A nanobody against a bacterial histidine kinase

The starting design is a nanobody set against a bacterial histidine kinase, possibly a single domain of it. All structures and binding effects described here are computed estimates that await experimental confirmation.

Target: MATILIVEDNEKNMKLVRDILQHDGHVTLEATTGGEGLRLVAAARPDLVLLDIQLPDMDGIAVLRGIRANPALDATPVLAVSASVMPDERLKVVDSGFDALITKPIQLRQFRETVRRFLHKGRDRTDGTDSQDPPPHTP

Starting binder: EVQLVESGGGLVQPGGSLRLSCAASGGTLSTSTVGWFRQAPGKEREFVAAIVWNYGNTAYADSVKGRFTISADNSKNTAYLQMNSLKPEDTAVYYCAKLDSSSGLDWGQGTLVTVSS

Folding the sequences together gives this model.
């Protein structure tokens, strides 16, 4: 059970994510603009942020920068949500400092697993070796 | 449009208990997430507890786990924060807010809790 901030301006997308997360036992906080998202993340210090890159008032990358500028939020995972799946756009998301990218449309099982992974492990810390699955090479 | 009003604050001795109320008007909370926050003098406002009304999911700050309980009463359209085993560091102005609203955070005057011998 965790607190998860959803920053999403589309009512149908918000409802989908809200319903999934609440059914899984989480508490959801909701913002429909980047500015509201920044105020909520500072006030509530959620365990995880789901951030739509396309927002009406600001770029989702700008919201991420605002979060990262606050040292109290250094450990908070921020997952990007985007319709784009192109490799160069994926690299831009990673290079901007998002901890992961979730593509639309939301794949239910994969979405739940990704959220659970980051809630359990936090951000991808350098000293925490986990979720490694090297290919078999020799017995 | 839903309006939230905090009440129930007061002076209490360490180890004591107090119940705060977050009463809603102008609509129902049945699809809402309601949260409690607090701000001590000279400190930033911090999260205390929240409840998802329709599912009953709850979350608590580490500093209050096991001592505070958030609940909801549909018949009174009110959320409650039961605070037990109060400590001087719980002294703050307590605020409630709707955390799933497109209207965002709209901080009221809050209700003062003072824990002092």
């Amino acid at each position: 059970m965790a607190t998860i901030l959803i920053v999403e301006d589309n009512e149908k997308n918000m409802k989908l994510v809200r319903d999934i997360l609440q059914h899984d036992g989480h508490v959801t906080l909701e913002a429909t603009t980047g500015g509201e998202g920044l105020r909520l993340v500072a006030a509530a210090r959620p365990d995880l942020v789901l951030l739509d890159i396309q927002l009406p008032d600001m770029d989702g990358i700008a919201v991420l920068r605002g979060i990262r500028a606050n040292p109290a939020l250094d450990a908070t995972p921020v997952l990007a949500v985007s319709a784009s799946v192109m490799p160069d756009e994926r690299l831009k998301v990673v290079d901007s400092g998002f901890d992961a990218l979730i593509t639309k449309p939301i794949q239910l099982r994969q979405f739940r697993e990704t959220v659970r992974r980051f809630l359990h492990k936090g951000r991808d810390r350098t000293d925490g070796t986990d979720s490694q699955d090297p290919p078999p090479h020799t017995p | 449009e839903v309006q939230l009003v905090e009440s129930g604050g007061g002076l209490v001795q360490p180890g004591g208990s107090l119940r705060l109320s977050c009463a809603a008007s102008g609509g129902t909370l049945s699809t809402s997430t309601v949260g409690w926050f607090r701000q001590a003098p000279g400190k930033e406002r911090e999260f205390v507890a929240a409840i998802v009304w329709n599912y009953g999911n709850t979350a608590y700050a580490d500093s209050v786990k096991g001592r505070f309980t958030i609940s909801a009463d549909n018949s009174k359209n009110t959320a409650y924060l039961q605070m037990n085993s109060l400590k001087p560091e719980d002294t703050a102005v307590y605020y409630c807010a709707k955390l799933d609203s497109s209207s965002g955070l709209d901080w009221g005057q809050g209700t003062l809790v003072t824990v002092s011998s």

Numbering runs sequentially along each chain, without an antibody scheme. The binder's CDR2 lies where a target helix turns into a strand, from Q22 to V27. CDR1 and CDR3 hydrogen-bond to that strand's backbone at target T28 and E30, while framework F37 and F47 rest on the target helix bearing A43 and A44.

1. V52N/D100T replaces a valine lying against target Q22 and V27 and an aspartate beside target E30. Predicted affinity is lower than that of the start, which remains the running best. The binder moves elsewhere, with N52 bonding to the backbone of target V94 and D95 and T100 lacking a steady partner. Asparagine may suit the original, partly nonpolar site poorly.

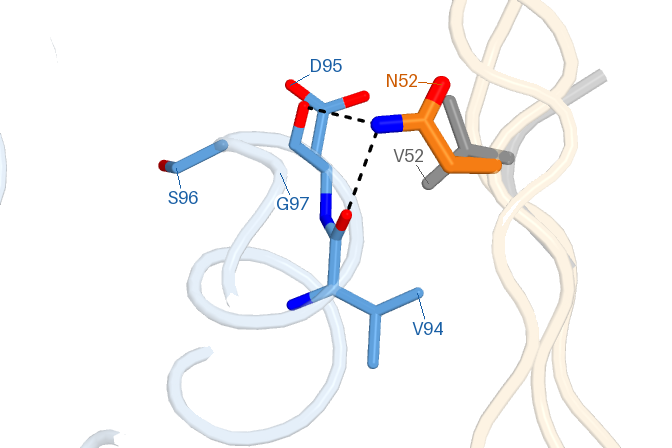
V52N near target V94 and D95, with the old binder overlaid on the new pose, the old side chain gray, the new one orange and target residues blue. Dashes in these pictures mark polar contacts in a single prediction; the text goes by what most predictions agree on, which may be fewer bonds.

2. V52T/Y55H alters the same valine and a tyrosine resting on target Q22 and H23. With these changes, the binder is expected to bind far worse. No reliable placement emerges, so contacts cannot explain the loss.

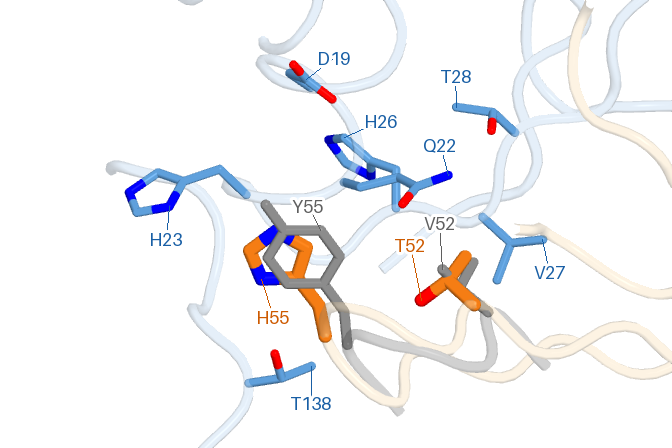
V52T/Y55H beside target Q22, H23 and V27.

3. N57G/S102R/S103T removes an asparagine that hydrogen-bonds to the backbone of target Q22 and H26, and two serines that graze target E36. Following the changes, modelled binding is greatly reduced. The pose becomes uncertain, plausibly because glycine has no side chain to supply those bonds.

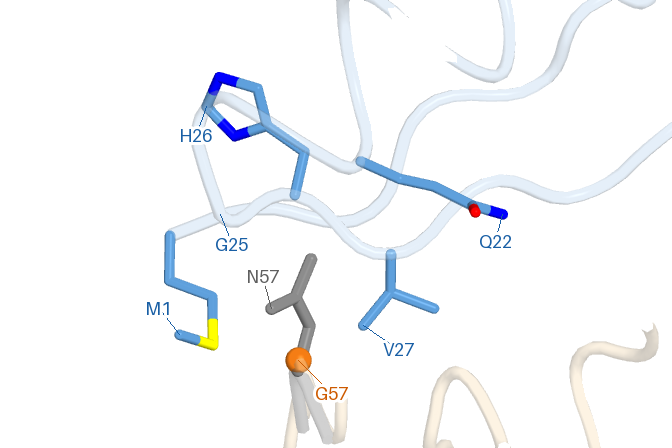
N57G overlaid on the earlier pose, near target Q22, G25 and H26.

4. T33R/N57Y/T58I changes that asparagine, a threonine bonded to the backbone of target T28, and another that brushes target M1 and V27. Computed affinity is far below that of the running best. No dependable complex forms in the model. Short polar groups fit close to a backbone, where arginine and tyrosine may be too large.

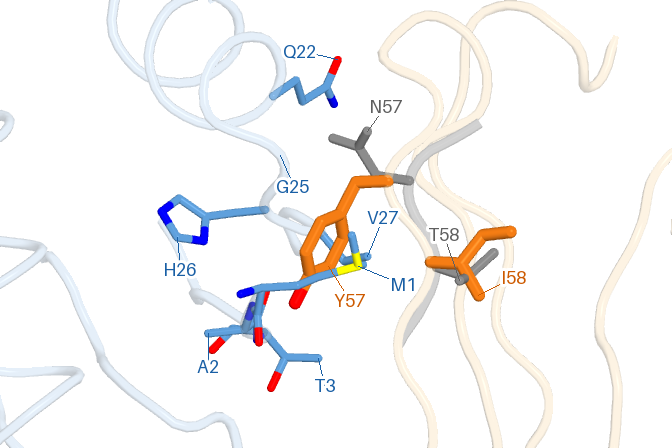
N57Y/T58I overlaid on the earlier pose, near target M1, Q22 and V27.

5. T31D/D100T replaces a threonine with no steady partner and the aspartate beside target E30. The binder is predicted to bind better, and this variant becomes the running best. T100 stays against target E30, while D31 makes no lasting contact at this stage. Relief of repulsion between two carboxylates is a likely reason, although neither change is tested alone.

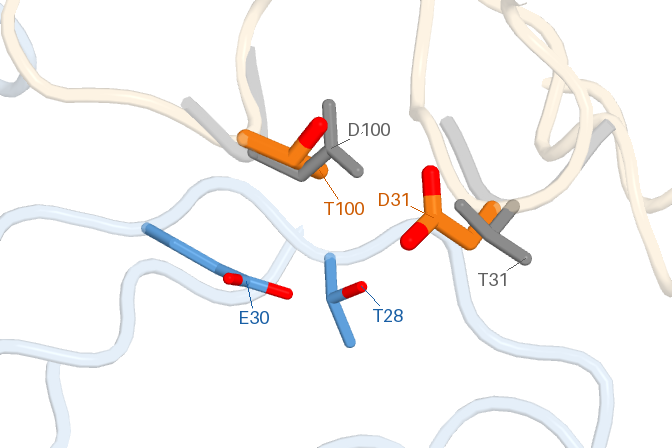
T31D/D100T with target T28 and E30.

6. A50V/L99K alters an alanine at the edge of target V27 and a leucine that lies on target L29 and pairs its backbone with that of target E30. Predicted binding falls sharply. No pose is well defined; burying a lysine charge against target L29 could be costly, as could the extra bulk of valine.

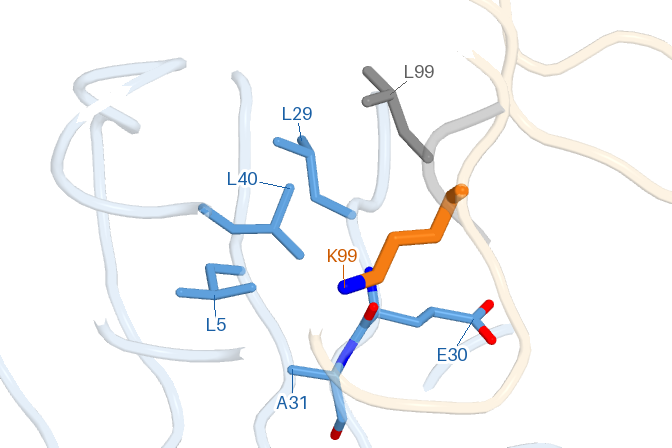
L99K overlaid on the earlier pose, near target L29, E30 and L40.

7. N57P/T58G/T100V replaces the asparagine bonded to target Q22 and H26, its lightly engaged neighbour, and the threonine on target E30. Modelled affinity is far lower than that of the running best. The binder has no convincing placement. Loss of the amide and a loop reshaped by proline and glycine are both possible causes.

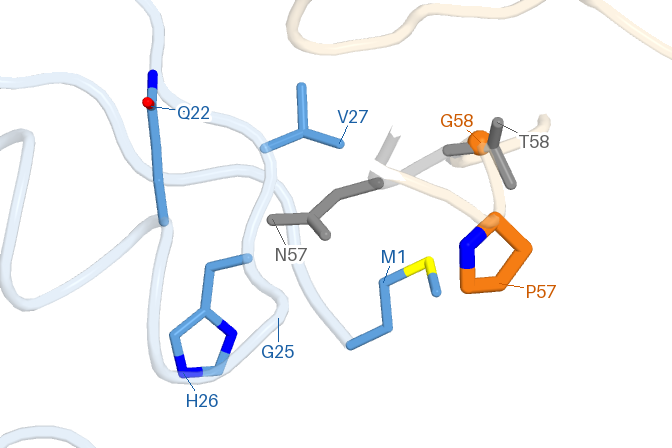
N57P/T58G overlaid on the earlier pose, near target Q22, G25 and H26.

8. V34L/V52Q changes one valine without steady target contact and another against target Q22 and V27. The binder is expected to bind far worse. Its position is unresolved, perhaps because the longer, polar glutamine fits badly where a compact valine sits.

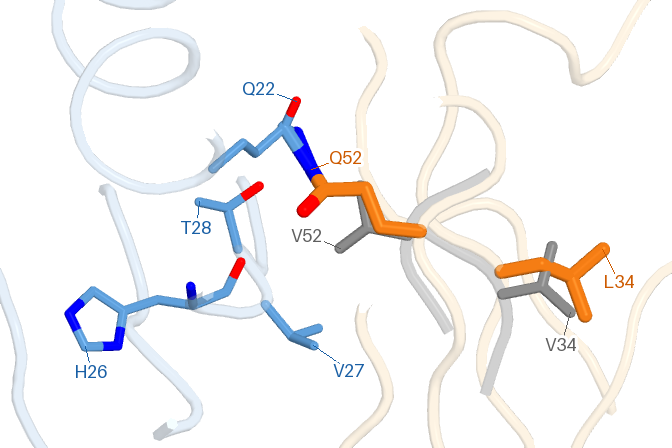
V34L/V52Q with target Q22, V27 and T28.

9. V52T/S102H/L105W alters the valine on target Q22 and V27, a serine skimming target T32 and E36, and a leucine now against target R39 and L40, with a backbone hydrogen bond to the former. Computed binding is reduced. T52, shaped like valine, keeps both partners, and H102 reaches target E11. W105 bonds to the backbone of target E30 and shares target L40 with binder F37, but loses target R39. The new contacts apparently do not repay what is disturbed.

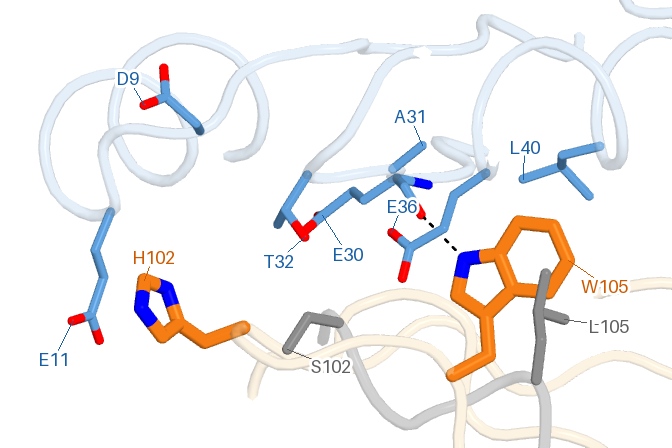
S102H/L105W near target E11, E30 and L40, with the old binder overlaid on the new pose.

10. V52W/S102L/L105D changes the same three residues, which face target V27, E36 and L40 respectively. Predicted affinity is far below that of the running best. No trustworthy pose results. Tryptophan may crowd the CDR2 site, and aspartate is a poor chemical match for target L40.

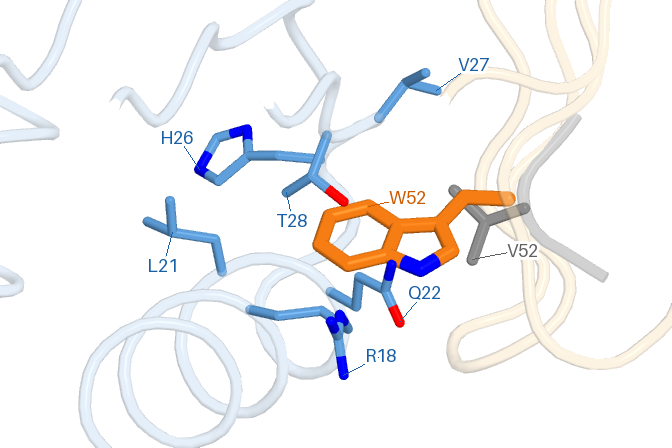
V52W overlaid on the earlier pose, near target Q22 and V27.

11. T33S/V34L/Y55R replaces the threonine bonded to target T28, a valine with no steady partner, and the tyrosine on target Q22 and H23. The binder is predicted to bind better, and all three changes pass into the running best. S33 keeps the backbone bond, L34 stays unengaged, and R55 lies against target Q22 alone. Serine preserves the hydroxyl, but the contacts at these positions do not explain the gain.

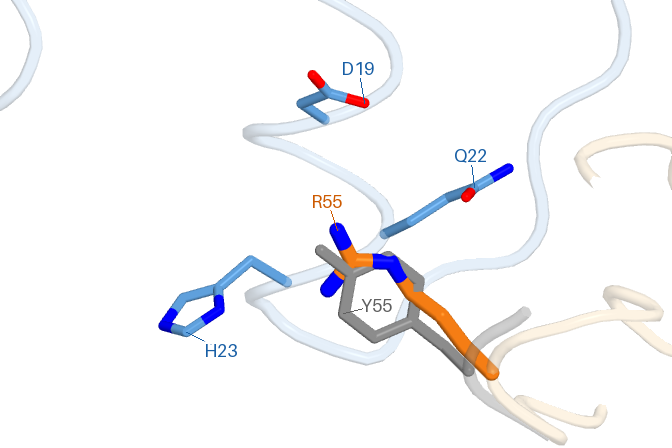
Y55R beside target D19, Q22 and H23.

12. R55N/T58Q/S101P alters that arginine, the threonine brushing target M1 and V27, and a serine whose backbone now pairs with that of target E30. Modelled binding is greatly reduced. The pose shifts, all three new residues make only glancing contact, and a salt bridge from binder E44 to target R45 is lost. Proline lacks a backbone NH and restricts the chain, which may break the pairing.

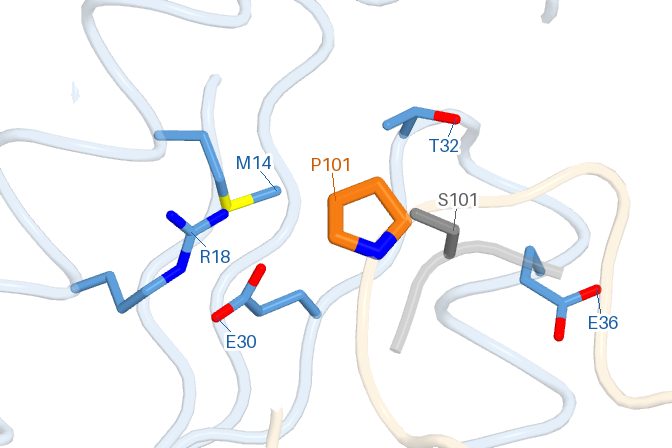
S101P near target E30, T32 and E36.

13. S33A/L99Y replaces the serine bonded to target T28 and the leucine on target L29. Compared with the running best, computed affinity is far lower. The model settles on no clear arrangement. Alanine has no hydroxyl and tyrosine may be too bulky, so both holds on the strand could suffer.

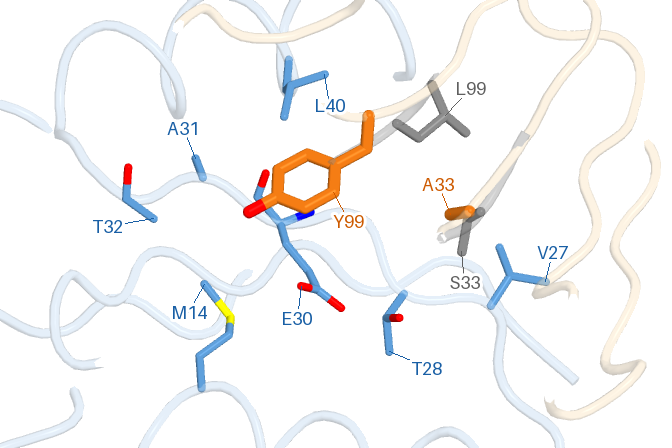
S33A/L99Y overlaid on the earlier pose, near target T28, E30 and L40.

14. S33T/L99Y/S101P changes three residues that hydrogen-bond to the target backbone at T28 and E30. The binder is expected to bind far worse. It relocates, with T33 and Y99 against target L91 and D95 and P101 just reaching the latter. Since threonine serves at position 33 in earlier designs, the CDR3 changes are the likelier cause.

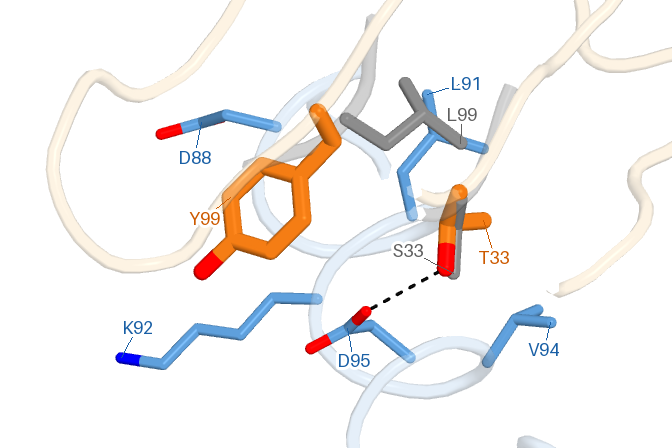
S33T/L99Y near target L91, K92 and D95, with the old binder overlaid on the new pose.

15. S32D/S101T replaces a serine without steady contact and the serine paired with target E30. Predicted binding is essentially unaltered, and the running best is kept. D32 finds no partner, while T101 retains the backbone bond, presumably because threonine offers the same main-chain groups.

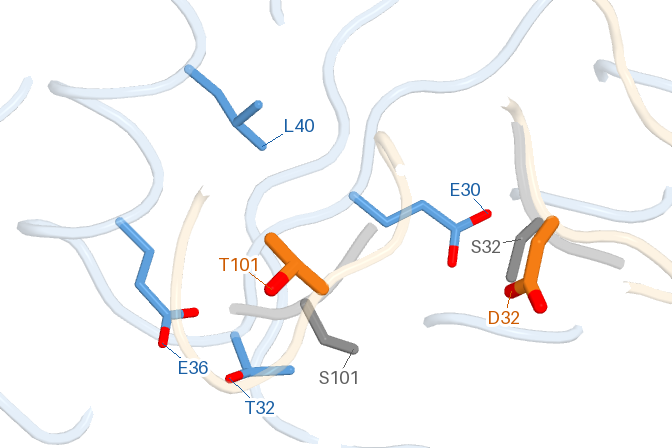
S32D/S101T with target E30, T32 and E36.

16. S33T/L105N alters the serine bonded to target T28 and a leucine that by now only grazes target R39. Modelled affinity is far lower than that of the running best. No secure pose remains. So light a contact hardly explains the loss, though leucine might support the binder's own CDR3.

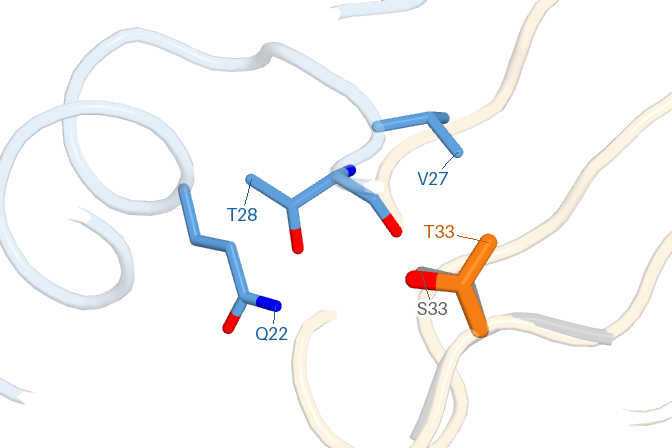
S33T overlaid on the earlier pose, near target V27 and T28.

17. N57T/L99M replaces the asparagine bonded to target Q22 and H26 and the leucine on target L29. With these changes, the binder is predicted to bind far worse. Its placement is uncertain. Threonine may lack the amide's reach, and flexible methionine may fit less snugly than leucine.

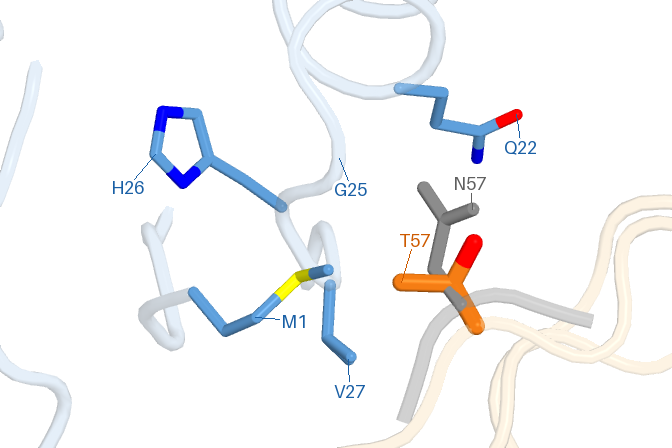
N57T beside target Q22, G25 and H26.

The best design overall comes from round 11 and carries T31D/T33S/V34L/Y55R/D100T. It is predicted to bind far better than the start. In its confidently modelled interface, binder D31 forms a salt bridge with target R18, a contact not seen when that change first enters.

Final binder: EVQLVESGGGLVQPGGSLRLSCAASGGTLSDSSLGWFRQAPGKEREFVAAIVWNRGNTAYADSVKGRFTISADNSKNTAYLQMNSLKPEDTAVYYCAKLTSSSGLDWGQGTLVTVSS

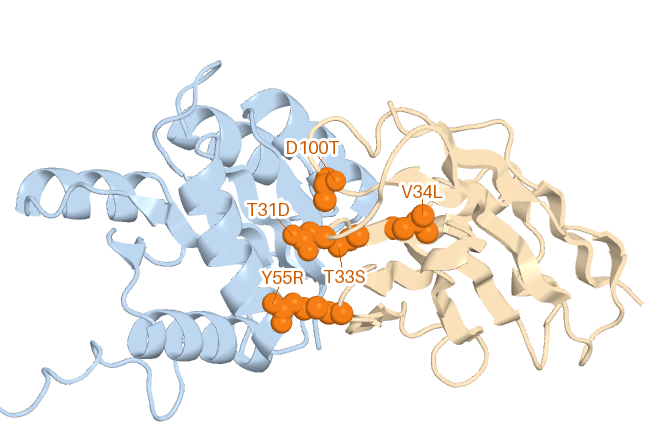
The final complex, with the target pale blue, the binder pale orange and side chains that differ from the start as orange spheres.

The predictions favor a binder that satisfies this target's exposed backbone: a small hydroxyl side chain at position 33 for target T28, asparagine at 57 for target Q22 and H26, and main-chain pairing from 99 and 101 to target E30. Beside these bonds they favor modest nonpolar residues, with valine at 52 against target V27, leucine at 99 against target L29, and leucine retained at 105. The preferred charge pattern places neutral threonine at 100 near target E30, and acids at 31 and 44 opposite target R18 and R45. Position 55 accommodates tyrosine or arginine against target Q22.

They disfavor bulk or added polarity at 52, large or charged replacements at 99, proline at 101, small polar residues at 105, and loss of the amide at 57. Because every round combines changes, each single-position preference remains an inference.